Interviewer: The target is the POTRA domain of chloroplastic TOC75-3 from Arabidopsis thaliana: DITQLVIQFQDKLGNVVEGNTQVPVVRRELPKQLRQGYVFNIEAGKKALSNINSLGLFSNIEVNPRPDEKNEGGIIVEIKLKEL

The starting nanobody, numbered sequentially like the target, is: QVQLVESGGGLVQAGGSLRLSCAASGRISRFNVMGWYRQAPGKQRELVAAINDDRITSYGDFVKGRFTISRGNAKNTVYLQMNSLSVEDTAVYYCAASLIVRLGGVDPREEDFNYWGQGTQVTVSS

The two are predicted to dock like this:
Amino acid sequence: DITQLVIQFQDKLGNVVEGNTQVPVVRRELPKQLRQGYVFNIEAGKKALSNINSLGLFSNIEVNPRPDEKNEGGIIVEIKLKEL
Amino acid sequence: QVQLVESGGGLVQAGGSLRLSCAASGRISRFNVMGWYRQAPGKQRELVAAINDDRITSYGDFVKGRFTISRGNAKNTVYLQMNSLSVEDTAVYYCAASLIVRLGGVDPREEDFNYWGQGTQVTVSS
Repeated sequence: DITQLVIQFQDKLGNVVEGNTQVPVVRRELPKQLRQGYVFNIEAGKKALSNINSLGLFSNIEVNPRPDEKNEGGIIVEIKLKEL
Repeated sequence: QVQLVESGGGLVQAGGSLRLSCAASGRISRFNVMGWYRQAPGKQRELVAAINDDRITSYGDFVKGRFTISRGNAKNTVYLQMNSLSVEDTAVYYCAASLIVRLGGVDPREEDFNYWGQGTQVTVSS
């Protein structure tokens, strides 16, 4: 199950920065299946990536699942965004 | 040029109280999470408390209700009220901050924190 969703903005060098895009703008593009308590679904991840890309605000978008080492069987969905 | 500055540390007798303060300077308008870590000699650094922009909090298990984290009225200011201190609370306390957004609450991971203060010593005597 998804235990966390993480959003981070990055500069062109990959450093975490304070983004100019408001978080709710990105959050609205996440399908309902990408929520805490749902089983991670690759198609939901692809839909999120497609929806976020359609905003035209980012040069690079990553939607990466990874194991949540604090919660056995848990998945963290990391969303990494590079703004134009 | 972001700087986190801690204050309020010092020497206190067991059973006593201290209030730590931390303020951030620089261009960051809002950190998504701020918190406190501590490190005693020979031990790994461990979470004491964290608070997100919505004022949702998380505490290390050892806190057991003795400490309270709060955000100040000024942006990027946090406090740690420490009550019922024991010798085991002796450590350097570090303010830390993160720009990473975790949806649905605060679940701080040490690697999320890219901004750290220099630390303030808290010493509890018996």

Designer: All structures and binding effects here are computed from modelled interfaces, not measured.

Interviewer: What happens with binder Val101 to Met and Arg102 to Ser, both in CDR3?

Designer: Val101 pairs backbones with target Ile7 and packs against Ile7 and Val23, while Arg102 contacts target Gln4 and Val6. Predicted binding is greatly reduced. No reliable pose emerges, so contacts cannot explain it, and this variant cannot separate the swaps.

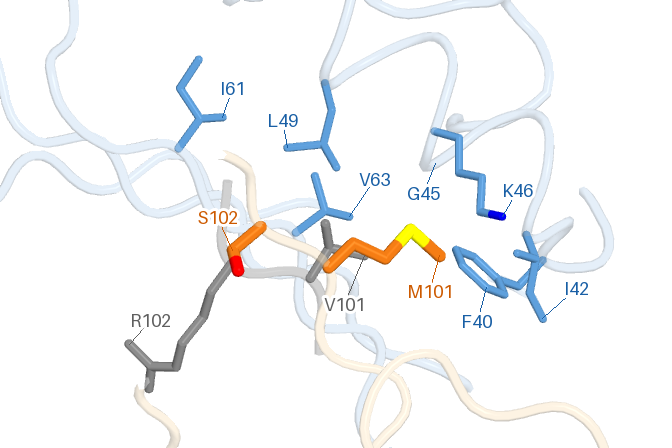
Val101 to Met and Arg102 to Ser near target Phe40 and Val63, old binder overlaid on the new pose, with old side chains gray, new ones orange and target residues blue. Throughout, dashed lines are the polar contacts of just the one model drawn; the text counts only contacts that most of the models share.

Interviewer: And binder Val101 to Lys with Pro108 to Leu?

Designer: Val101 rests on target Ile7 and Val23, and Pro108 grazes target Lys70. Predicted binding is essentially unchanged. Lysine keeps the Ile7 backbone bond and Val23 contact, which may suffice, while leucine only brushes the target.

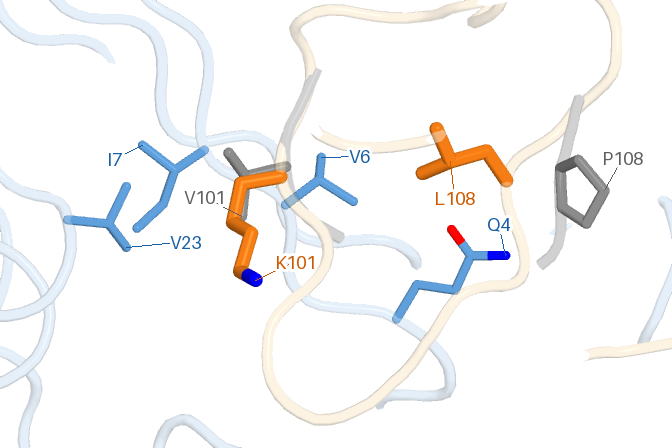
Val101 to Lys and Pro108 to Leu, with target Gln4, Val6, Ile7 and Val23.

Interviewer: What about binder Leu99 to His?

Designer: This CDR3 leucine lies against target Val17 and Glu18. The swap is predicted to weaken binding. Histidine keeps both neighbors, but binder Ile28 loses target Glu18. A polar ring may suit the valine less well.

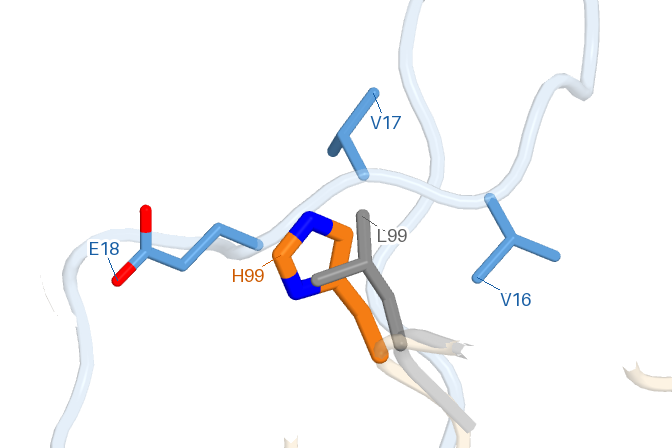
Leu99 to His, with target Val16, Val17 and Glu18.

Interviewer: How does binder Arg109 to Thr fare?

Designer: Arg109, in CDR3, forms a salt bridge with target Asp68 and leans on the like-charged Lys70. The calculation disfavors the swap. Threonine hardly reaches Lys70, and losing the bridge is the likely cost.

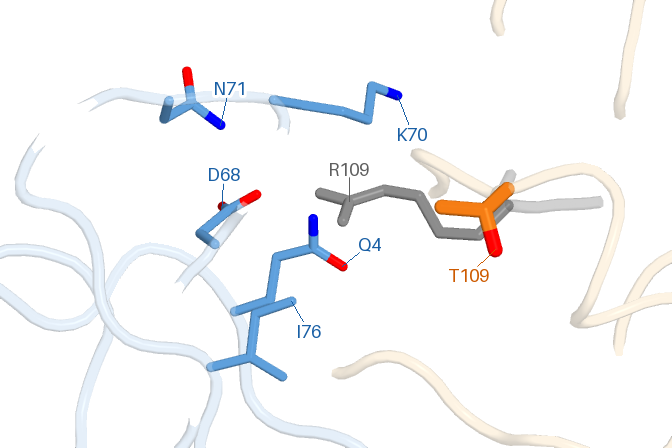
Arg109 to Thr, with target Asp68 and Lys70.

Interviewer: And binder Asn114 to Gln?

Designer: Asn114, late in CDR3, just grazes target Val16. Predicted binding is improved, making this the running best. Glutamine packs against Val16, as binder Leu99 now does too. Its extra methylene probably supplies the reach to cover this hydrophobic side chain.

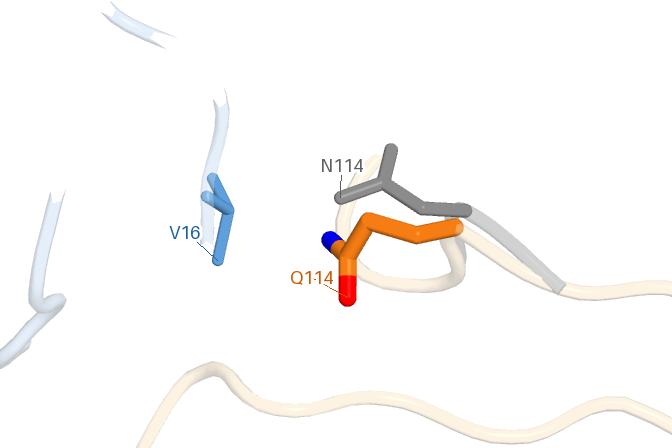
Asn114 to Gln, with target Val16.

Interviewer: With Gln114 carried forward, what does binder Arg30 to Lys do?

Designer: Arg30, in CDR1, hydrogen-bonds through its backbone to target Glu18. Predicted binding is about the same, so arginine stays. Lysine preserves both the bond and the positive charge, which probably explains the tolerance.

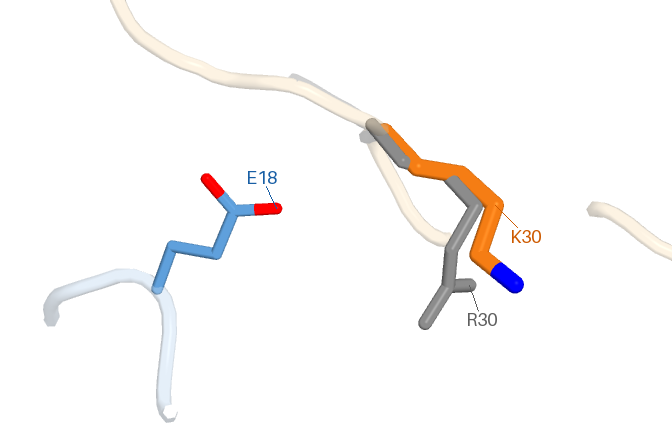
Arg30 to Lys, with target Glu18.

Interviewer: What about binder Ser29 to Ala with Ile100 to Tyr?

Designer: Ser29 bonds to target Glu18 through both backbone and hydroxyl, and Ile100 skims target Val6, Ile7, Gln8 and Val16. This variant is predicted to bind far more weakly. Tyrosine adds packing and a Gln8 hydrogen bond, but alanine lacks the hydroxyl, and binder Leu103 loses its packing against target Leu5 and Ile7. Either swap could be responsible.

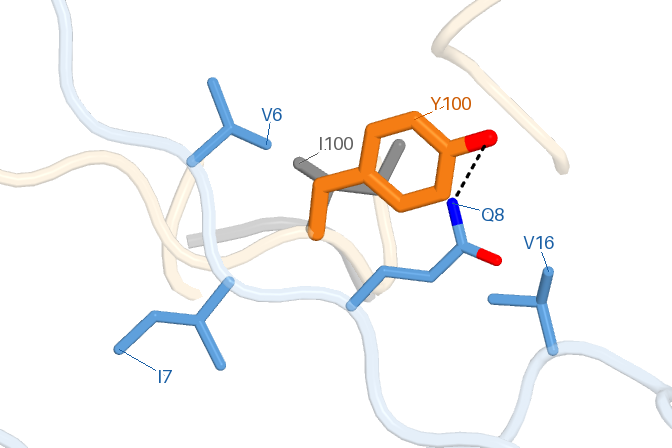
Ile100 to Tyr, with target Val6, Ile7, Gln8 and Val16.

Interviewer: And binder Leu103 to Tyr?

Designer: Leu103 pairs backbones with target Leu5 and sits against Leu5, Ile7 and Arg27. Predicted binding hardly changes, and leucine stays. Tyrosine keeps the backbone bond and trades target Ile7 for Val23, apparently an even exchange.

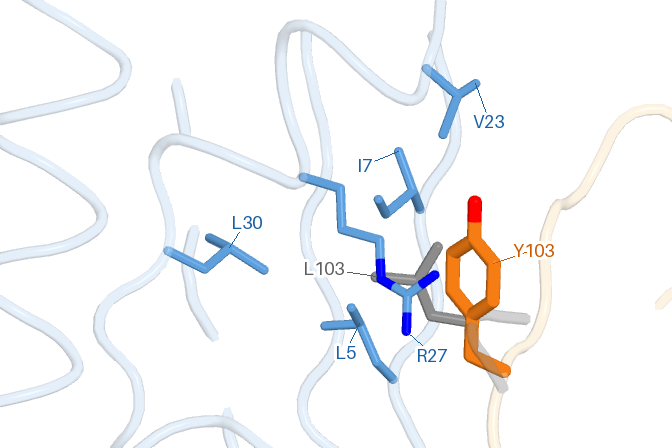
Leu103 to Tyr, with target Leu5, Ile7, Val23 and Arg27.

Interviewer: What does binder Arg109 to Asp do?

Designer: Arginine bridges to target Asp68 while sitting beside the positive Lys70. The reversal is predicted to strengthen binding and becomes the running best. Aspartate bridges to Lys70, plausibly turning repulsion into attraction. Elsewhere, binder Asp54 gains a salt bridge with target Arg27, and binder Gly105 bonds to target Gln36.

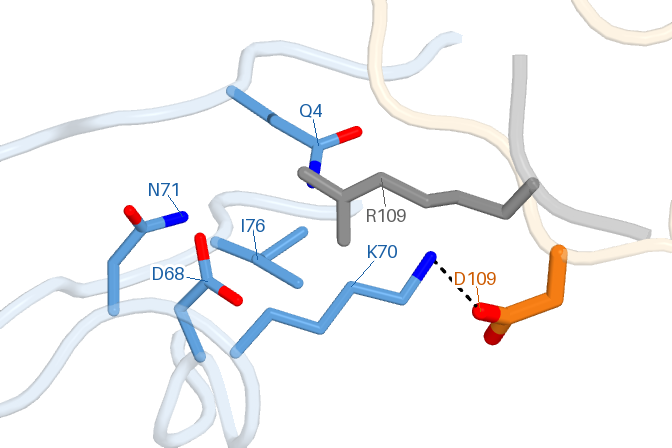
Arg109 to Asp, with target Asp68 and Lys70.

Interviewer: Building on that, how about binder Gly105 to His?

Designer: This CDR3 glycine holds target Gln36 through its backbone. Predicted binding is reduced. Histidine keeps the bond and adds packing there, while binder Asp107 stops packing against target Lys70. The contacts give no clear explanation, though the loop may need glycine's flexibility.

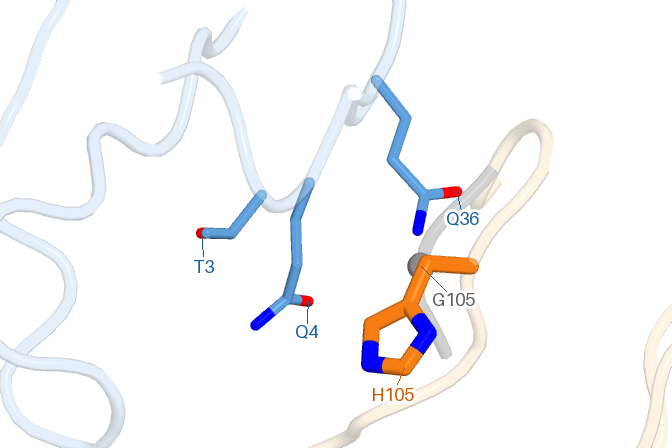
Gly105 to His, with target Thr3, Gln4 and Gln36.

Interviewer: And binder Arg102 to Ser alone?

Designer: Arg102 hydrogen-bonds to target Gln4 and rests on Val6. Predicted binding is effectively unchanged, so the swap is not kept. Serine makes little contact, but a new backbone bond between binder Gly104 and target Leu5 may compensate.

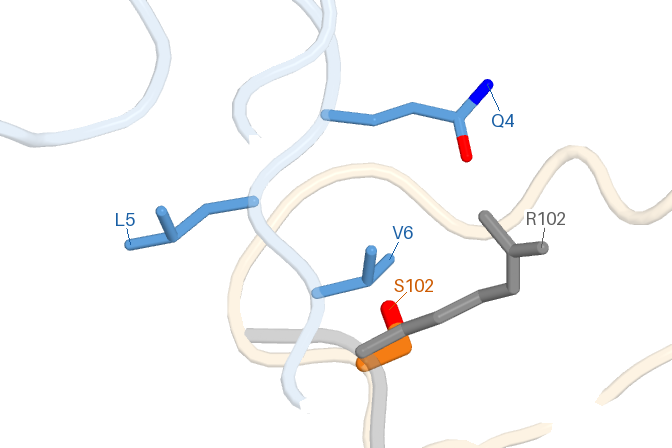
Arg102 to Ser, with target Gln4, Leu5 and Val6.

Interviewer: What happens with binder Arg30 to Tyr?

Designer: Arg30 has its backbone bond to target Glu18. The swap is strongly disfavored by the calculation. The nanobody docks differently, with tyrosine bonding to target Glu43. Since lysine is tolerated, positive charge near Glu18 may help hold the original pose.

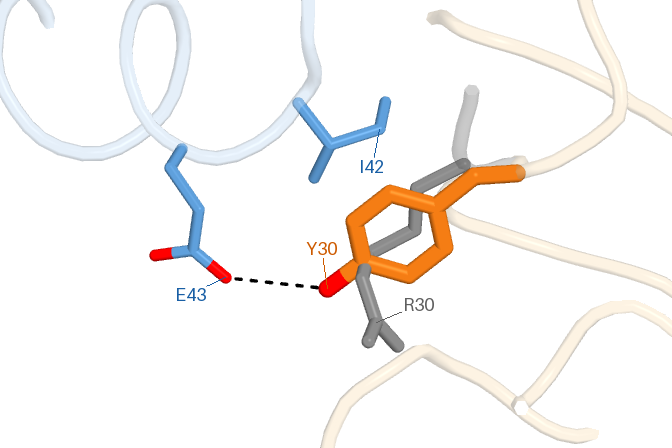
Arg30 to Tyr near target Ile42 and Glu43, old binder overlaid on the new pose.

Interviewer: What about binder Arg102 to Ser with Asp107 to Thr?

Designer: Arg102 contacts target Gln4 and Val6, while Asp107 bonds to target Gln4 and bridges to Lys70, close to Asp68. The pair is predicted to weaken binding. Both new residues bond to Gln4, but threonine cannot form the salt bridge. Serine alone is neutral, which points to the threonine or the combination.

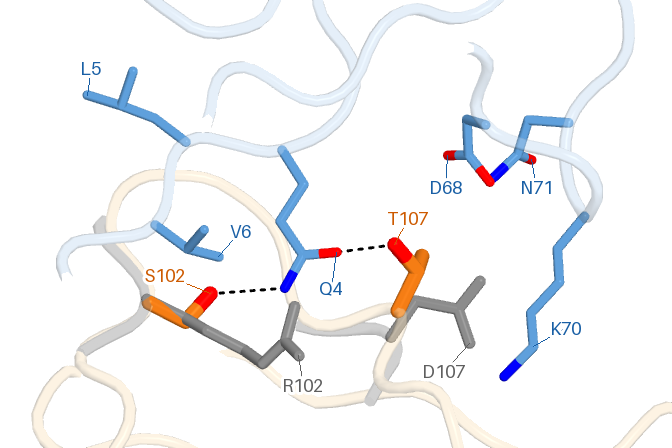
Arg102 to Ser and Asp107 to Thr, with target Gln4, Val6, Asp68 and Lys70.

Interviewer: And binder Arg102 to Ser with Asp109 to Arg?

Designer: Arg102 again meets target Gln4 and Val6, and Asp109 pairs with target Lys70. Predicted binding is reduced. Serine bonds to Gln4, while the restored arginine bridges to target Glu78 near the like-charged Arg66. Binder Ile28 and Ser29 also lose contacts with target Glu18. Undoing the earlier charge reversal probably contributes.

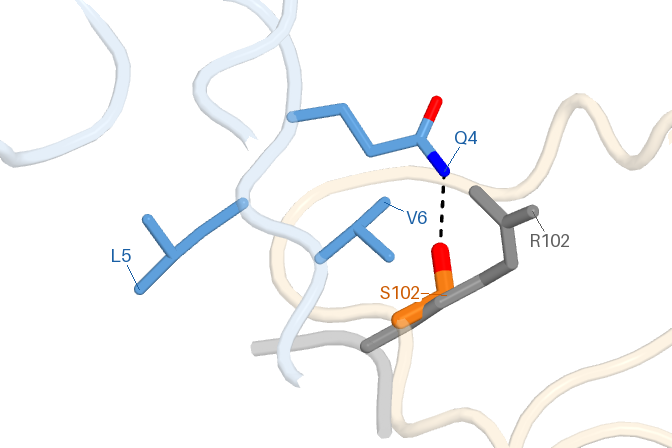
Arg102 to Ser, with target Gln4, Leu5 and Val6.

Interviewer: How does binder Val101 to Met fare alone?

Designer: Valine sits on target Ile7 and Val23, its backbone paired with Ile7. The variant is predicted to bind much more weakly. The pose changes, placing methionine among target Phe40, Ile42 and Val63. It may fit the original site poorly, though length alone cannot explain that, given the earlier lysine variant.

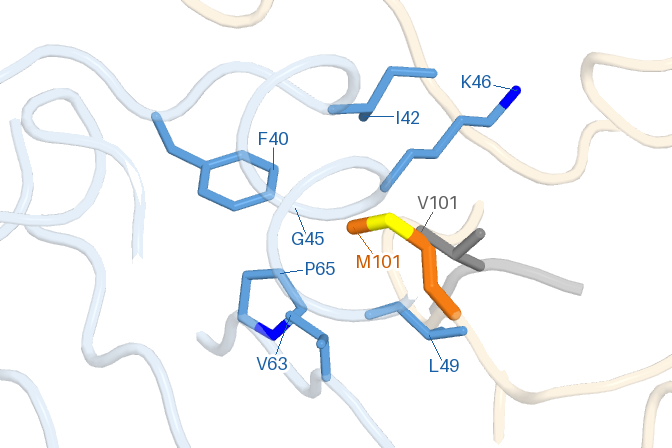
Val101 to Met near target Phe40, Ile42 and Val63, old binder overlaid on the new pose.

Interviewer: What about binder Gly104 to Phe with Asp109 to Arg?

Designer: Gly104 only brushes target Leu5 and Gln36, and Asp109 bridges to target Lys70. The calculation slightly favors the pair, which becomes the running best. Phenylalanine packs against target Gln4, Leu5, Arg35 and Gln36, with a backbone bond to Gln4, while arginine regains target Asp68. The ring plausibly covers unused surface, but no variant isolates its effect.

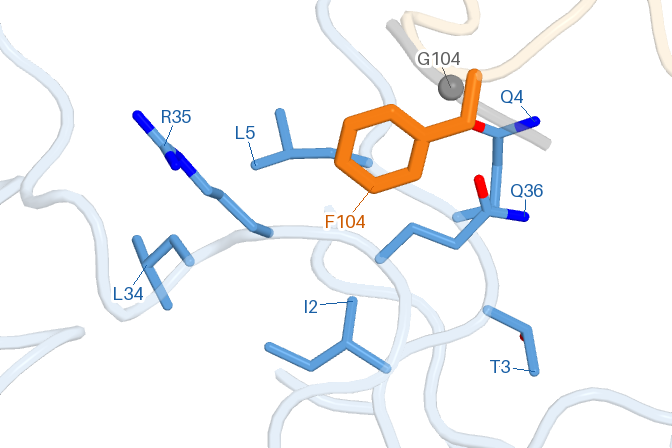
Gly104 to Phe, with target Gln4, Leu5, Arg35 and Gln36.

Interviewer: From there, what do binder Val101 to Tyr and Arg102 to Ser do?

Designer: Val101 contacts target Ile7 and Val23, and Arg102 lies across target Gln4 and Val6. Predicted binding is reduced. Tyrosine retains valine's contacts and bonds to target Arg27, but serine loses Val6, and binder Leu103 loses target Ile7. The ring may crowd that leucine, although either swap could contribute.

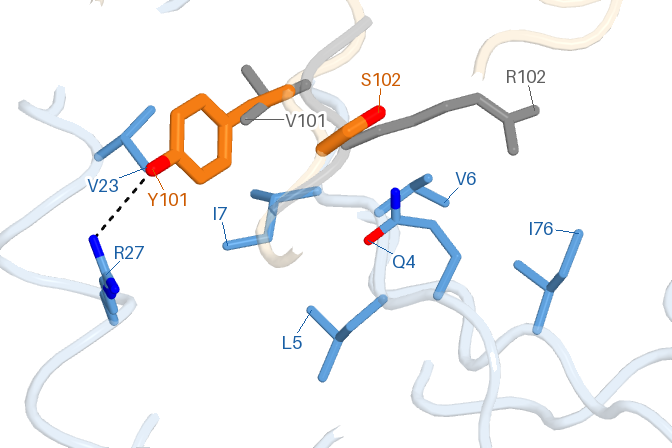
Val101 to Tyr and Arg102 to Ser, with target Gln4, Ile7, Val23 and Arg27.

Interviewer: And binder Val101 to Met on this running best?

Designer: Valine still holds target Ile7 and Val23. The swap is again predicted to weaken binding greatly. The nanobody shifts, and methionine pairs backbones with target Val63, suggesting that binder Phe104 cannot rescue the original pose.

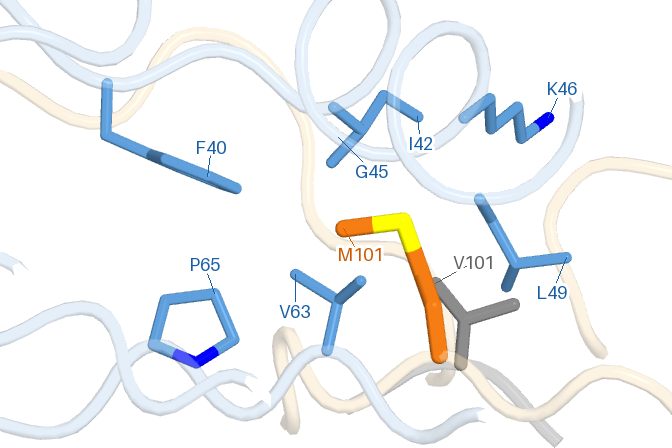
Val101 to Met near target Phe40, Ile42 and Val63, old binder overlaid on the new pose.

Interviewer: What does binder Arg109 to Pro do?

Designer: Arg109 bridges to target Asp68 and rests against Lys70. Predicted binding is slightly reduced. Proline scarcely meets Lys70 and, like threonine, probably suffers from having no charge to pair with this loop.

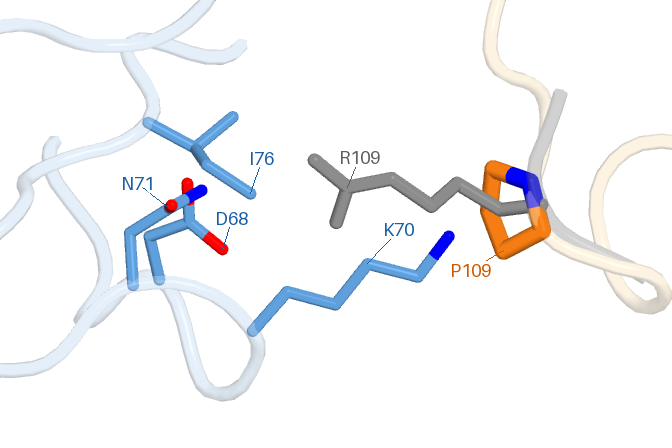
Arg109 to Pro, with target Asp68 and Lys70.

Interviewer: Which design comes out best overall?

Designer: The one carrying binder Gly104 to Phe and Asn114 to Gln, with position 109 back to arginine. It is predicted to bind far more tightly than the start, with a confidently modelled interface: QVQLVESGGGLVQAGGSLRLSCAASGRISRFNVMGWYRQAPGKQRELVAAINDDRITSYGDFVKGRFTISRGNAKNTVYLQMNSLSVEDTAVYYCAASLIVRLFGVDPREEDFQYWGQGTQVTVSS

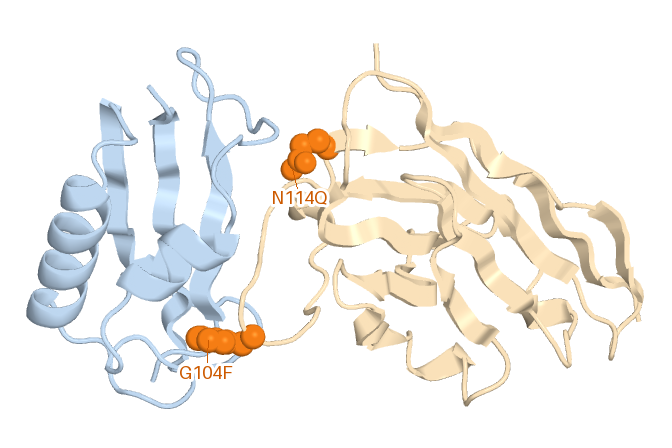
The whole complex, target pale blue and binder pale orange, with binder Phe104 and Gln114 as orange spheres.

Interviewer: So what does this target want from a binder?

Designer: The predictions favor a CDR3 that pairs backbones with the target strand at Leu5 and Ile7, using valine at binder position 101 and leucine or tyrosine at 103. Around that core they favor Leu99 and Gln114 by target Val16 and Val17, glycine at binder 105, and probably phenylalanine at 104. Binder position 102 tolerates serine as a lone swap.

At the edges, they favor binder Ser29 and a positive residue at 30 beside target Glu18, and binder Asp107 with a charged residue at 109 near target Asp68 and Lys70, though the evidence for Ser29 and Asp107 comes from paired swaps. Aspartate at 109 is favored over arginine in the direct comparison but is untested alongside binder Phe104.

On the binder, the predictions argue against methionine at 101, tyrosine at 30, histidine at 99 or 105, and threonine or proline at 109. They also caution against gaining new contacts at the expense of the existing strand packing.